Client: The target is a bacterial integron gene cassette protein: MKDLLFVYVDVDDTLVEKTDEGDRPKPAVVRHVCELHKQGALLYCWSTGGEDHARATAQKLGIEGCFAGFLHKPHIFIDDQSAAEWPGFLHVRPDELQTFEDYRREVEKRAE

The starting design is a 70-residue minibinder: MRRSDYSEEERERIRKAIWDEGMNVLFKEFKEFRKEHPDASPEELDAFVDRAEDQIKARSRAKIRAALDA

Modelled complex:
């Protein structure tokens, strides 16, 4: 399957680590976003801190251009299914990153 | 406003400004390092950020002492 891969990327404790002194980059995730973008994934960045926070953080990291858009995370998600029930849904933790090809394969498997 | 005559509110603002400046430098240095080392591994990037963060925080603590220490 060669369908476009849609990826939503969180900010706090994903792209950056929250510390008492401020936000610290999480380099593996930042690099990963750049790699997925180069490989043709369509990326969105979202945060409970809101669209402006997400955009500003991506700007500071130099990866704003990797994202097609920035969003506030929803408080309410109205759908007849939970995300876990969507065909092809995959939740990836920041410490369990895989390759673009692994994602494509797993998403296709789950979409069956 | 100078020396040890700063109010508690002024002290807080100065500390925050110095910390924010330092963390902005960290983001800038990380971005520059990635540009200069596009093939850097995740481990190399982590090591760079760790070293840069340590140095920047040490400088920020020194700046805070110099600005606010009585």
């Amino acid at each position: 399957m060669k369908d476009l891969l849609f990826v939503y990327v969180d900010v706090d404790d994903t792209l950056v680590e929250k510390t008492d002194e401020g936000d610290r980059p999480k380099p593996a995730v930042v690099r990963h976003v750049c790699e997925l973008h180069k490989q043709g994934a369509l990326l969105y960045c979202w945060s409970t801190g809101g669209e402006d926070h997400a955009r500003a953080t991506a700007q500071k990291l130099g990866i704003e251009g990797c994202f097609a858009g920035f969003l506030h995370k929803p408080h309410i998600f109205i759908d007849d299914q939970s995300a876990a029930e969507w065909p092809g849904f995959l939740h990836v933790r920041p410490d369990e990153l895989q390759t673009f090809e692994d994602y494509r394969r797993e998403v296709e498997k789950r979409a069956e | 406003m100078r020396r040890s005559d700063y109010s508690e509110e002024e002290r807080e603002r100065i500390r925050k400004a110095i910390w924010d400046e330092g963390m902005n430098v960290l983001f800038k240095e990380f971005k520059e390092f990635r540009k200069e080392h596009p093939d850097a591994s995740p481990e190399e990037l982590d090591a760079f950020v760790d070293r840069a963060e340590d140095q920047i925080k040490a400088r920020s603590r020194a700046k805070i002492r110099a600005a606010l220490d009585a």

What is the site like?

Consultant: Target Val16, Pro25, Pro27, Ala28, Val30 and Leu61 offer nonpolar surface, accompanied by charged Glu21, Asp23, Arg24, Arg31 and Lys60. Two binder helices cover it. Every structure and binding effect here is predicted, and none is measured.

Client: Does glutamine in place of binder Asp46, on the second helix, weaken the interaction?

Consultant: No, the predicted interaction tightens. Both residues rest against target Pro27, which may prefer an uncharged neighbour. Binder Trp19 also gains a hydrogen bond to the backbone of target Glu21. This design becomes the parent sequence.

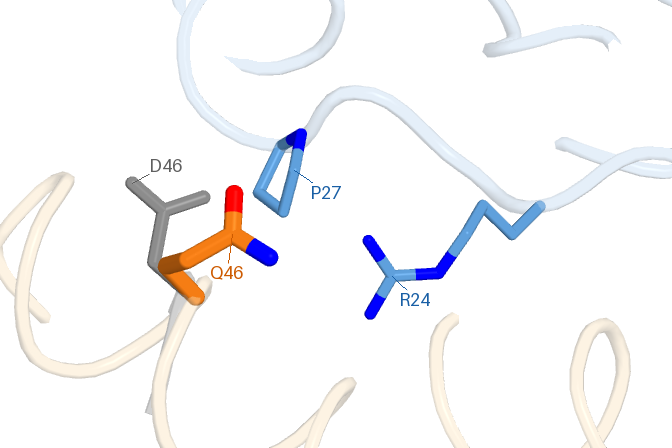
Glutamine replaces binder Asp46 near target Arg24 and Pro27, with the old side chain gray, the new one orange and target residues blue. Only one of the repeated predictions is pictured each time, with dashes for its possible hydrogen bonds; the text goes by what most predictions agree on, which may be fewer bonds.

Client: Would serine in place of binder Pro42, with aspartate back in place of Gln46, mature affinity?

Consultant: No, predicted affinity stays flat, so the parent stands. Serine keeps proline's contact with target Ala28, and aspartate still meets target Pro27. The contacts don't explain why undoing the earlier substitution costs nothing evident here.

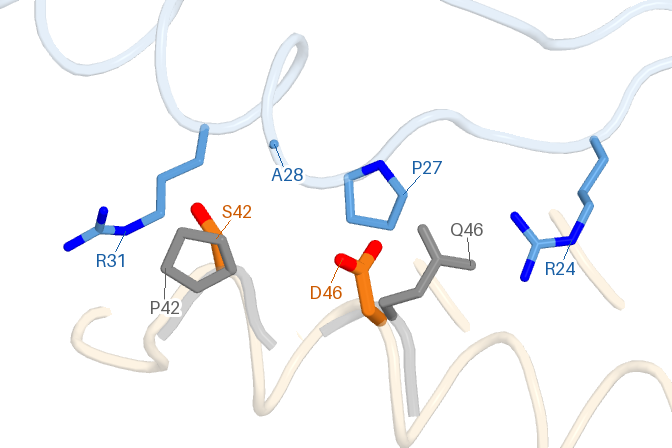
Binder Ser42 and Asp46 near target Arg24, Pro27, Ala28 and Arg31.

Client: With tyrosine in place of Phe27 and histidine in place of Phe30, both on the first helix, would the binder hold more firmly?

Consultant: No, less firmly in the prediction. Tyrosine adds a hydrogen bond to the backbone of target Asp23 but leaves target Arg24, while histidine loses target Leu61. Polar histidine may suit this greasy patch poorly, though either substitution could be responsible.

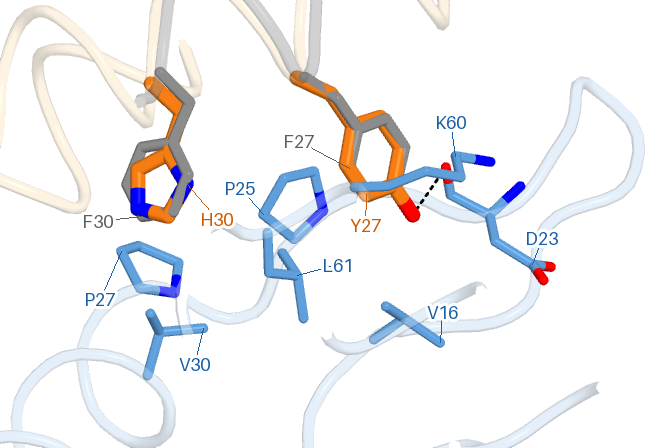
Binder Tyr27 and His30 against target Val16, Asp23, Pro25, Pro27, Val30, Lys60 and Leu61.

Client: True or false: isoleucine in place of binder Lys57, on the second helix, weakens binding.

Consultant: True, predicted binding becomes far weaker. Lysine forms a salt bridge with target Glu21, whereas short, uncharged isoleucine makes no lasting contact. That charge pair appears to be an anchor.

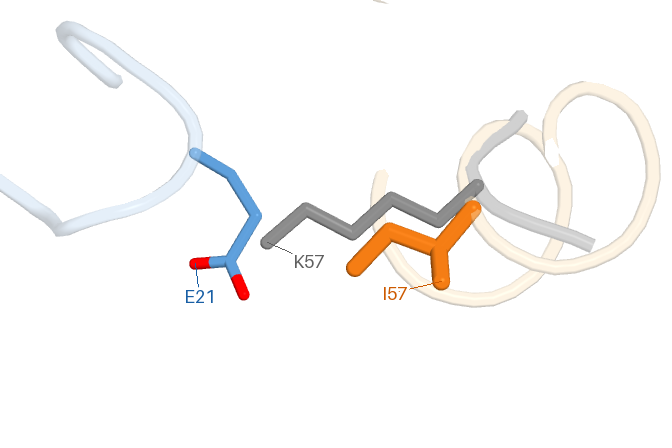
Isoleucine replaces binder Lys57 near target Glu21.

Client: Which direction does binding move with tyrosine in place of binder Phe30?

Consultant: Sharply downward, by prediction, and the binder has no reliable placement. Phenylalanine nestles among target Pro25, Pro27, Val30 and Leu61, which probably offer an added hydroxyl neither room nor a partner.

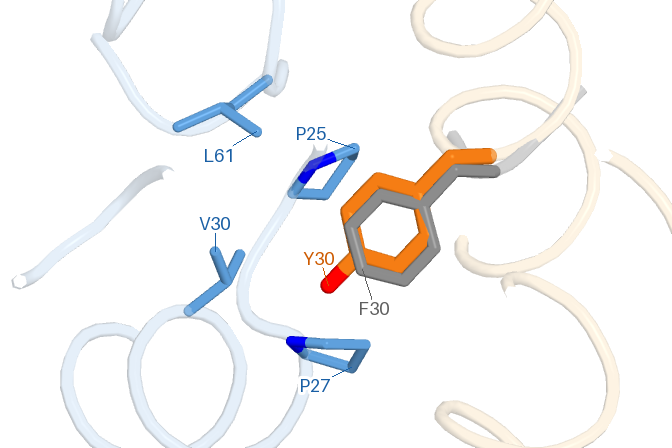
Tyrosine replaces binder Phe30 by target Pro25, Pro27, Val30 and Leu61.

Client: Take isoleucine in place of binder Leu26, tyrosine in place of Lys31 and glutamate in place of loop residue Ser41. Do they raise, lower or preserve binding?

Consultant: They preserve predicted binding, and the parent stays. Position 26 still meets target Pro25, position 31 still meets target Gly62, and position 41 only grazes target Arg31, as before.

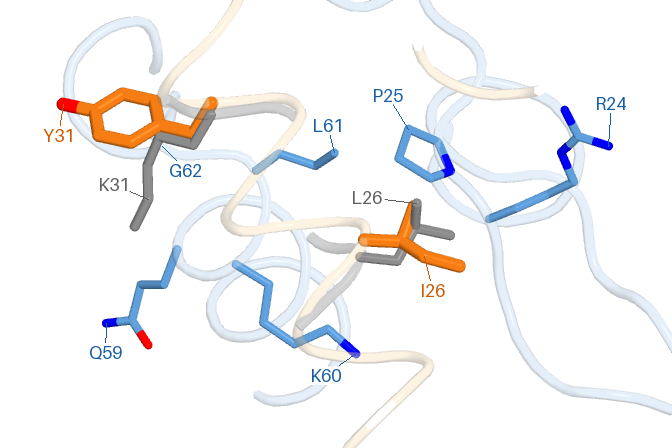
Binder Ile26 and Tyr31 near target Arg24, Pro25 and Gln59 through Gly62.

Client: Does glutamine in place of binder Arg34, on the first helix, weaken the interaction?

Consultant: No, the modelled interaction is essentially unaffected. Glutamine loses contact with target Val30 but keeps the hydrogen bond to the backbone of target Leu61, suggesting that a donor suffices without the charge. Arginine stays in the parent.

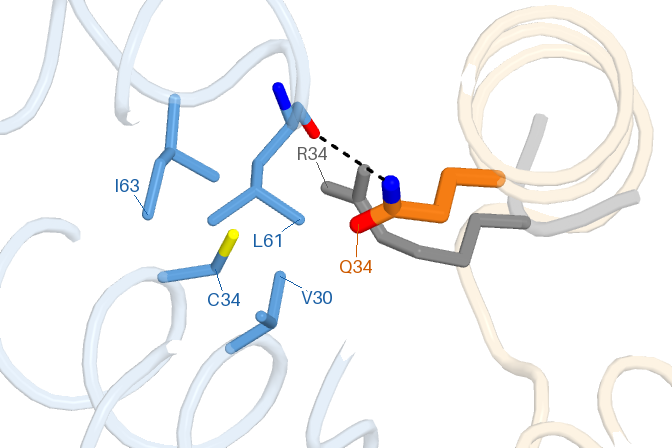
Glutamine replaces binder Arg34 near target Val30, Cys34, Leu61 and Ile63.

Client: Would alanine in place of binder Phe30, with phenylalanine in place of Leu45, mature affinity?

Consultant: No, predicted affinity erodes severely, leaving no dependable complex. Alanine would vacate the nonpolar patch, while phenylalanine may crowd target Pro27 and Arg31, where leucine sits on the second helix. Their effects can't be separated.

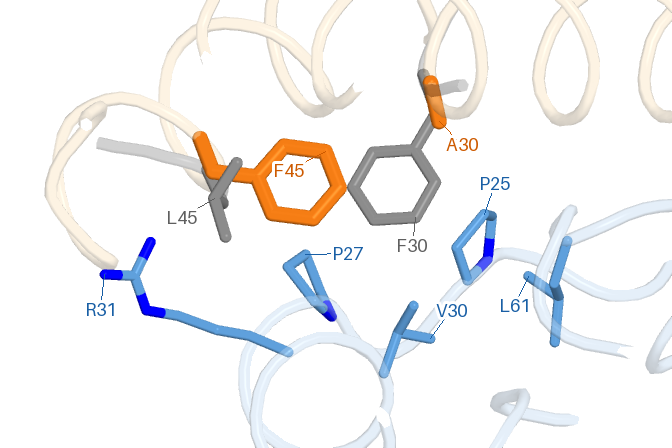
Binder Ala30 and Phe45 with target Pro25, Pro27, Val30, Arg31 and Leu61.

Client: With aspartate in place of Asn24 and phenylalanine in place of Leu45, would the binder hold more firmly?

Consultant: No, far less firmly in the prediction, with its position again uncertain. Binder Asn24, on the first helix, only brushes target Lys60. Phe45 features in both this design and the previous one, making its bulk a suspect, though it never appears alone.

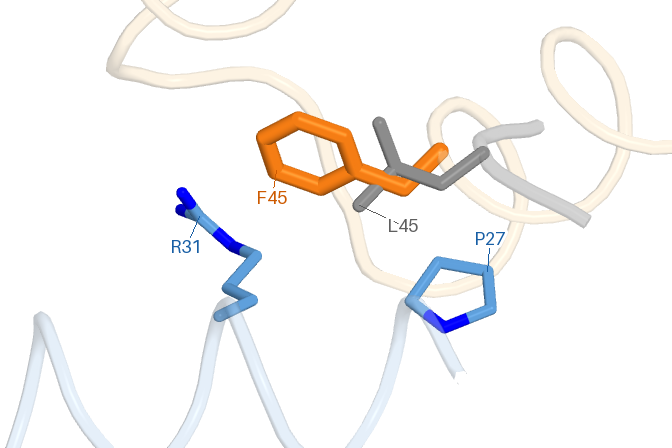
Phenylalanine replaces binder Leu45 near target Pro27 and Arg31.

Client: True or false: phenylalanine in place of binder Leu26 weakens binding.

Consultant: False; predicted binding barely shifts, and the parent stands. The ring keeps target Pro25 and also reaches target Arg24. This first-helix position seems to accept various hydrophobic shapes.

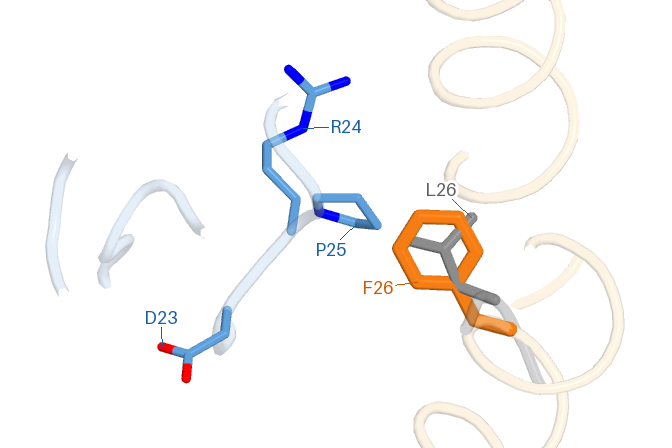
Phenylalanine replaces binder Leu26 beside target Asp23, Arg24 and Pro25.

Client: Which way does binding move with methionine in place of binder Leu45, glutamate in place of Gln46 and isoleucine in place of Val49?

Consultant: Downward, by prediction. Methionine keeps leucine's contacts, glutamate adds a salt bridge to target Arg24, and isoleucine shifts from target Pro27 to Arg24 and Pro25. Binder Trp19 loses its hydrogen bond and Phe27 leaves target Arg24. The second helix may seat less well despite the new bridge.

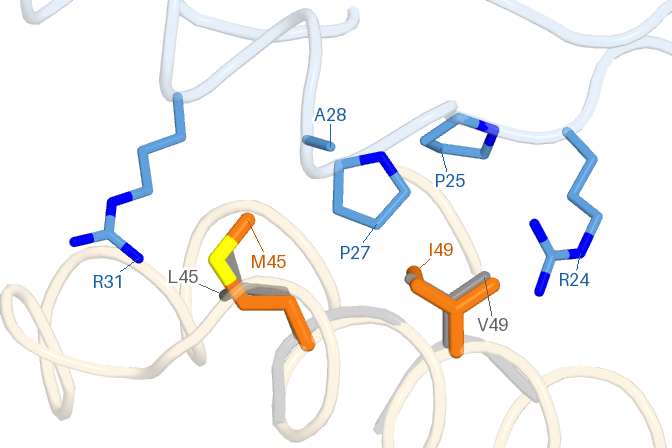
Binder Met45 and Ile49 near target Arg24, Pro25, Pro27, Ala28 and Arg31.

Client: Does lysine in place of binder Phe27, with aspartate in place of Pro42, raise, lower or preserve binding?

Consultant: It raises predicted binding greatly, giving a new parent sequence. Lysine gives up target Val16 and Arg24, but lies along Pro25, Lys60 and Leu61 and hydrogen-bonds to the Asp23 backbone. Aspartate keeps target Ala28 and adds a salt bridge to Arg31. Binder Met23 also settles against target Gly22 through Arg24. Both substitutions supply polar partners, so either could drive the gain.

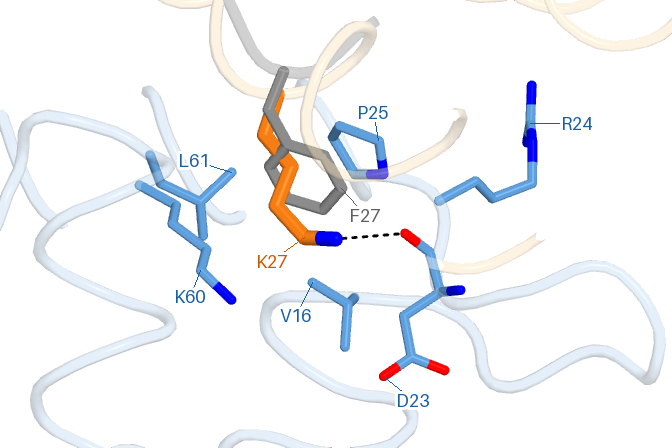
Lysine replaces binder Phe27 among target Val16, Asp23, Arg24, Pro25, Lys60 and Leu61.

Client: Does glutamine in place of binder Asn24, with methionine in place of Val49, weaken the interaction?

Consultant: Yes, the predicted interaction weakens drastically, and no convincing arrangement emerges. In this parent, Asn24 hydrogen-bonds to target Lys60 and Val49 touches target Pro27. Both replacements are longer and might overfill their spaces.

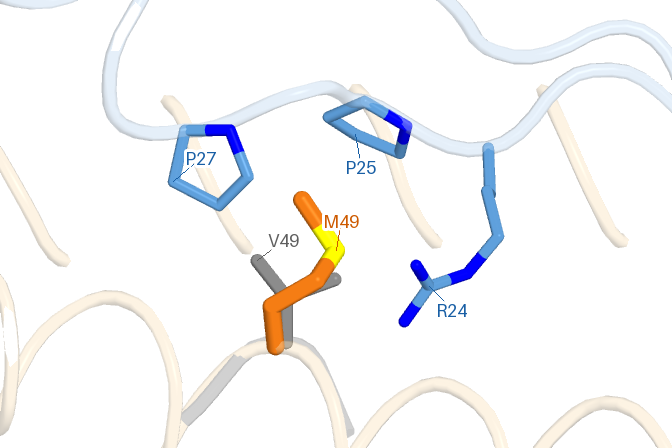
Methionine in place of binder Val49, overlaid on the parent's pose near target Arg24, Pro25 and Pro27.

Client: Would aspartate in place of binder Asn24, alanine in place of Lys31 and glycine in place of Glu53 mature affinity?

Consultant: Yes, predicted affinity matures, and this becomes the parent. Aspartate turns the hydrogen bond with target Lys60 into a salt bridge. Alanine largely withdraws from target Leu61 and Gly62. Glycine surrenders a bridge to target Arg24, but removes a negative charge near target Glu21, which binder Arg61 now pairs with. The credit can't be divided, but Asp24 is evidently acceptable here, adding to the suspicion of Phe45.

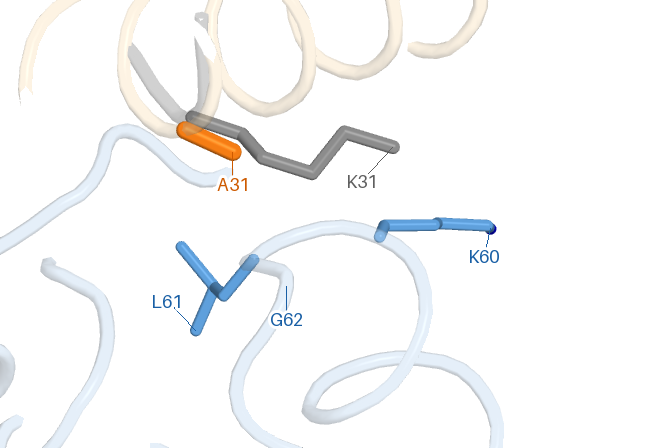
Alanine replaces binder Lys31 near target Lys60, Leu61 and Gly62.

Client: With tyrosine in place of Trp19, on the first helix, would the binder hold more firmly?

Consultant: No, it is expected to hold about as firmly as before. Either ring leans on target Glu21, and tyrosine's added hydrogen bond to it brings no clear benefit. Tryptophan stays.

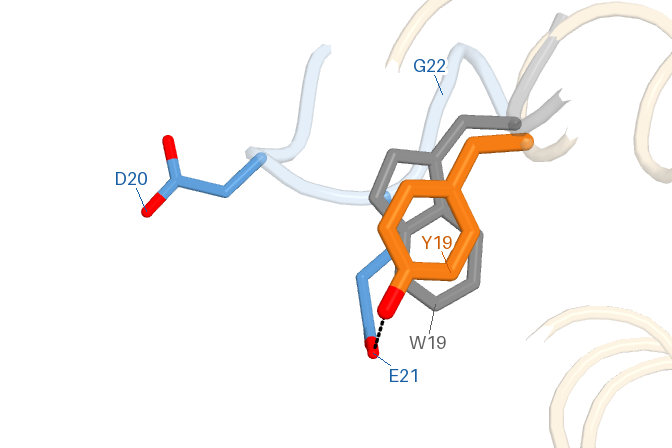
Tyrosine replaces binder Trp19 beside target Asp20, Glu21 and Gly22.

Client: True or false: isoleucine in place of binder Lys57 weakens binding in this parent.

Consultant: True, predicted binding is far weaker, and the docking becomes uncertain. Lysine's salt bridge to target Glu21 appears necessary even with binder Arg61 nearby.

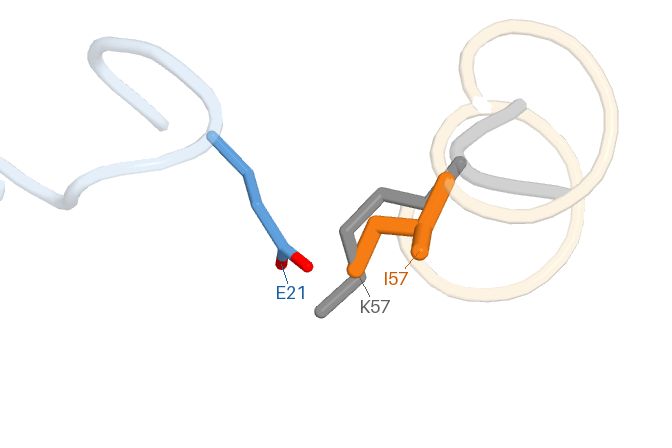
Isoleucine in place of binder Lys57, overlaid on the parent's pose near target Glu21.

Client: Which direction does binding move with tyrosine in place of binder Trp19 and leucine in place of Phe30?

Consultant: Steeply downward in the prediction, with no trustworthy pose. Tyr19 alone is neutral, which implicates Leu30. Though hydrophobic, leucine probably can't cover target Pro25, Pro27 and Val30 as the flat ring does.

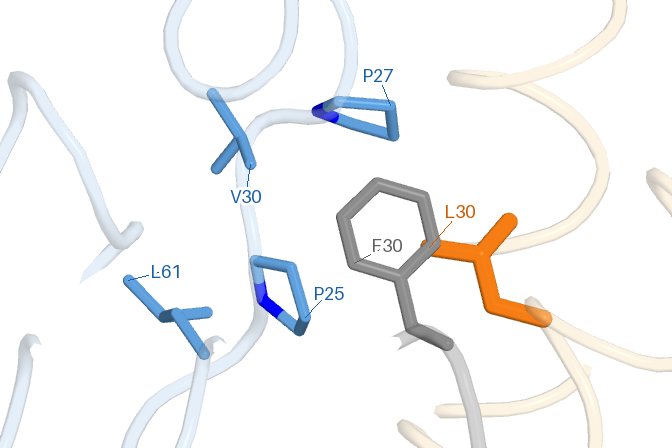
Leucine replaces binder Phe30 by target Pro25, Pro27, Val30 and Leu61.

Client: Which design is best overall?

Consultant: The current parent, carrying Asp24, Lys27, Ala31, Asp42, Gln46 and Gly53. It has a confidently modelled interface and is predicted to bind far better than the start: MRRSDYSEEERERIRKAIWDEGMDVLKKEFAEFRKEHPDASDEELQAFVDRAGDQIKARSRAKIRAALDA

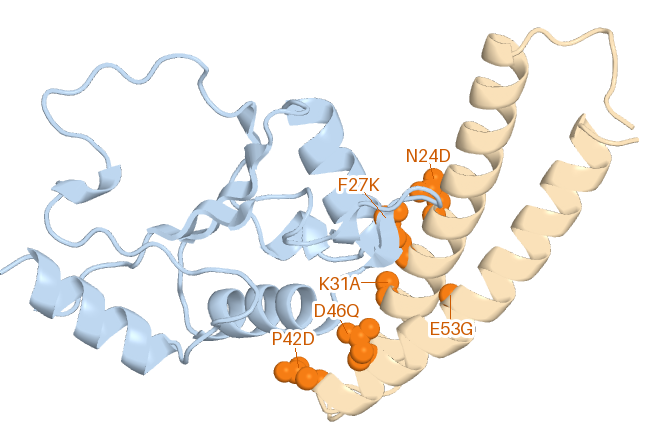
The final complex, with the target pale blue, the binder pale orange and side chains differing from the start as orange spheres.

Client: What does this target want from a binder?

Consultant: The predictions favor phenylalanine at binder position 30, over the target's prolines and Val30, and lysine at 57, facing target Glu21. Around these they favor complementary charges: binder Asp24, Asp42, Asp50 and Arg61 pair with target Lys60, Arg31, Arg24 and Glu21, respectively. Binder Lys27 offers a greasy stem and a hydrogen-bonding tip, while neutral Gln46 suits target Pro27. There is latitude for either aromatic tried at binder position 19, hydrophobes at 26 and a donor at 34.

The predictions disfavor replacing binder Phe30 or stripping the charge from Lys57. More tentatively, since those substitutions always come with others, they disfavor enlarging Leu45 or Val49.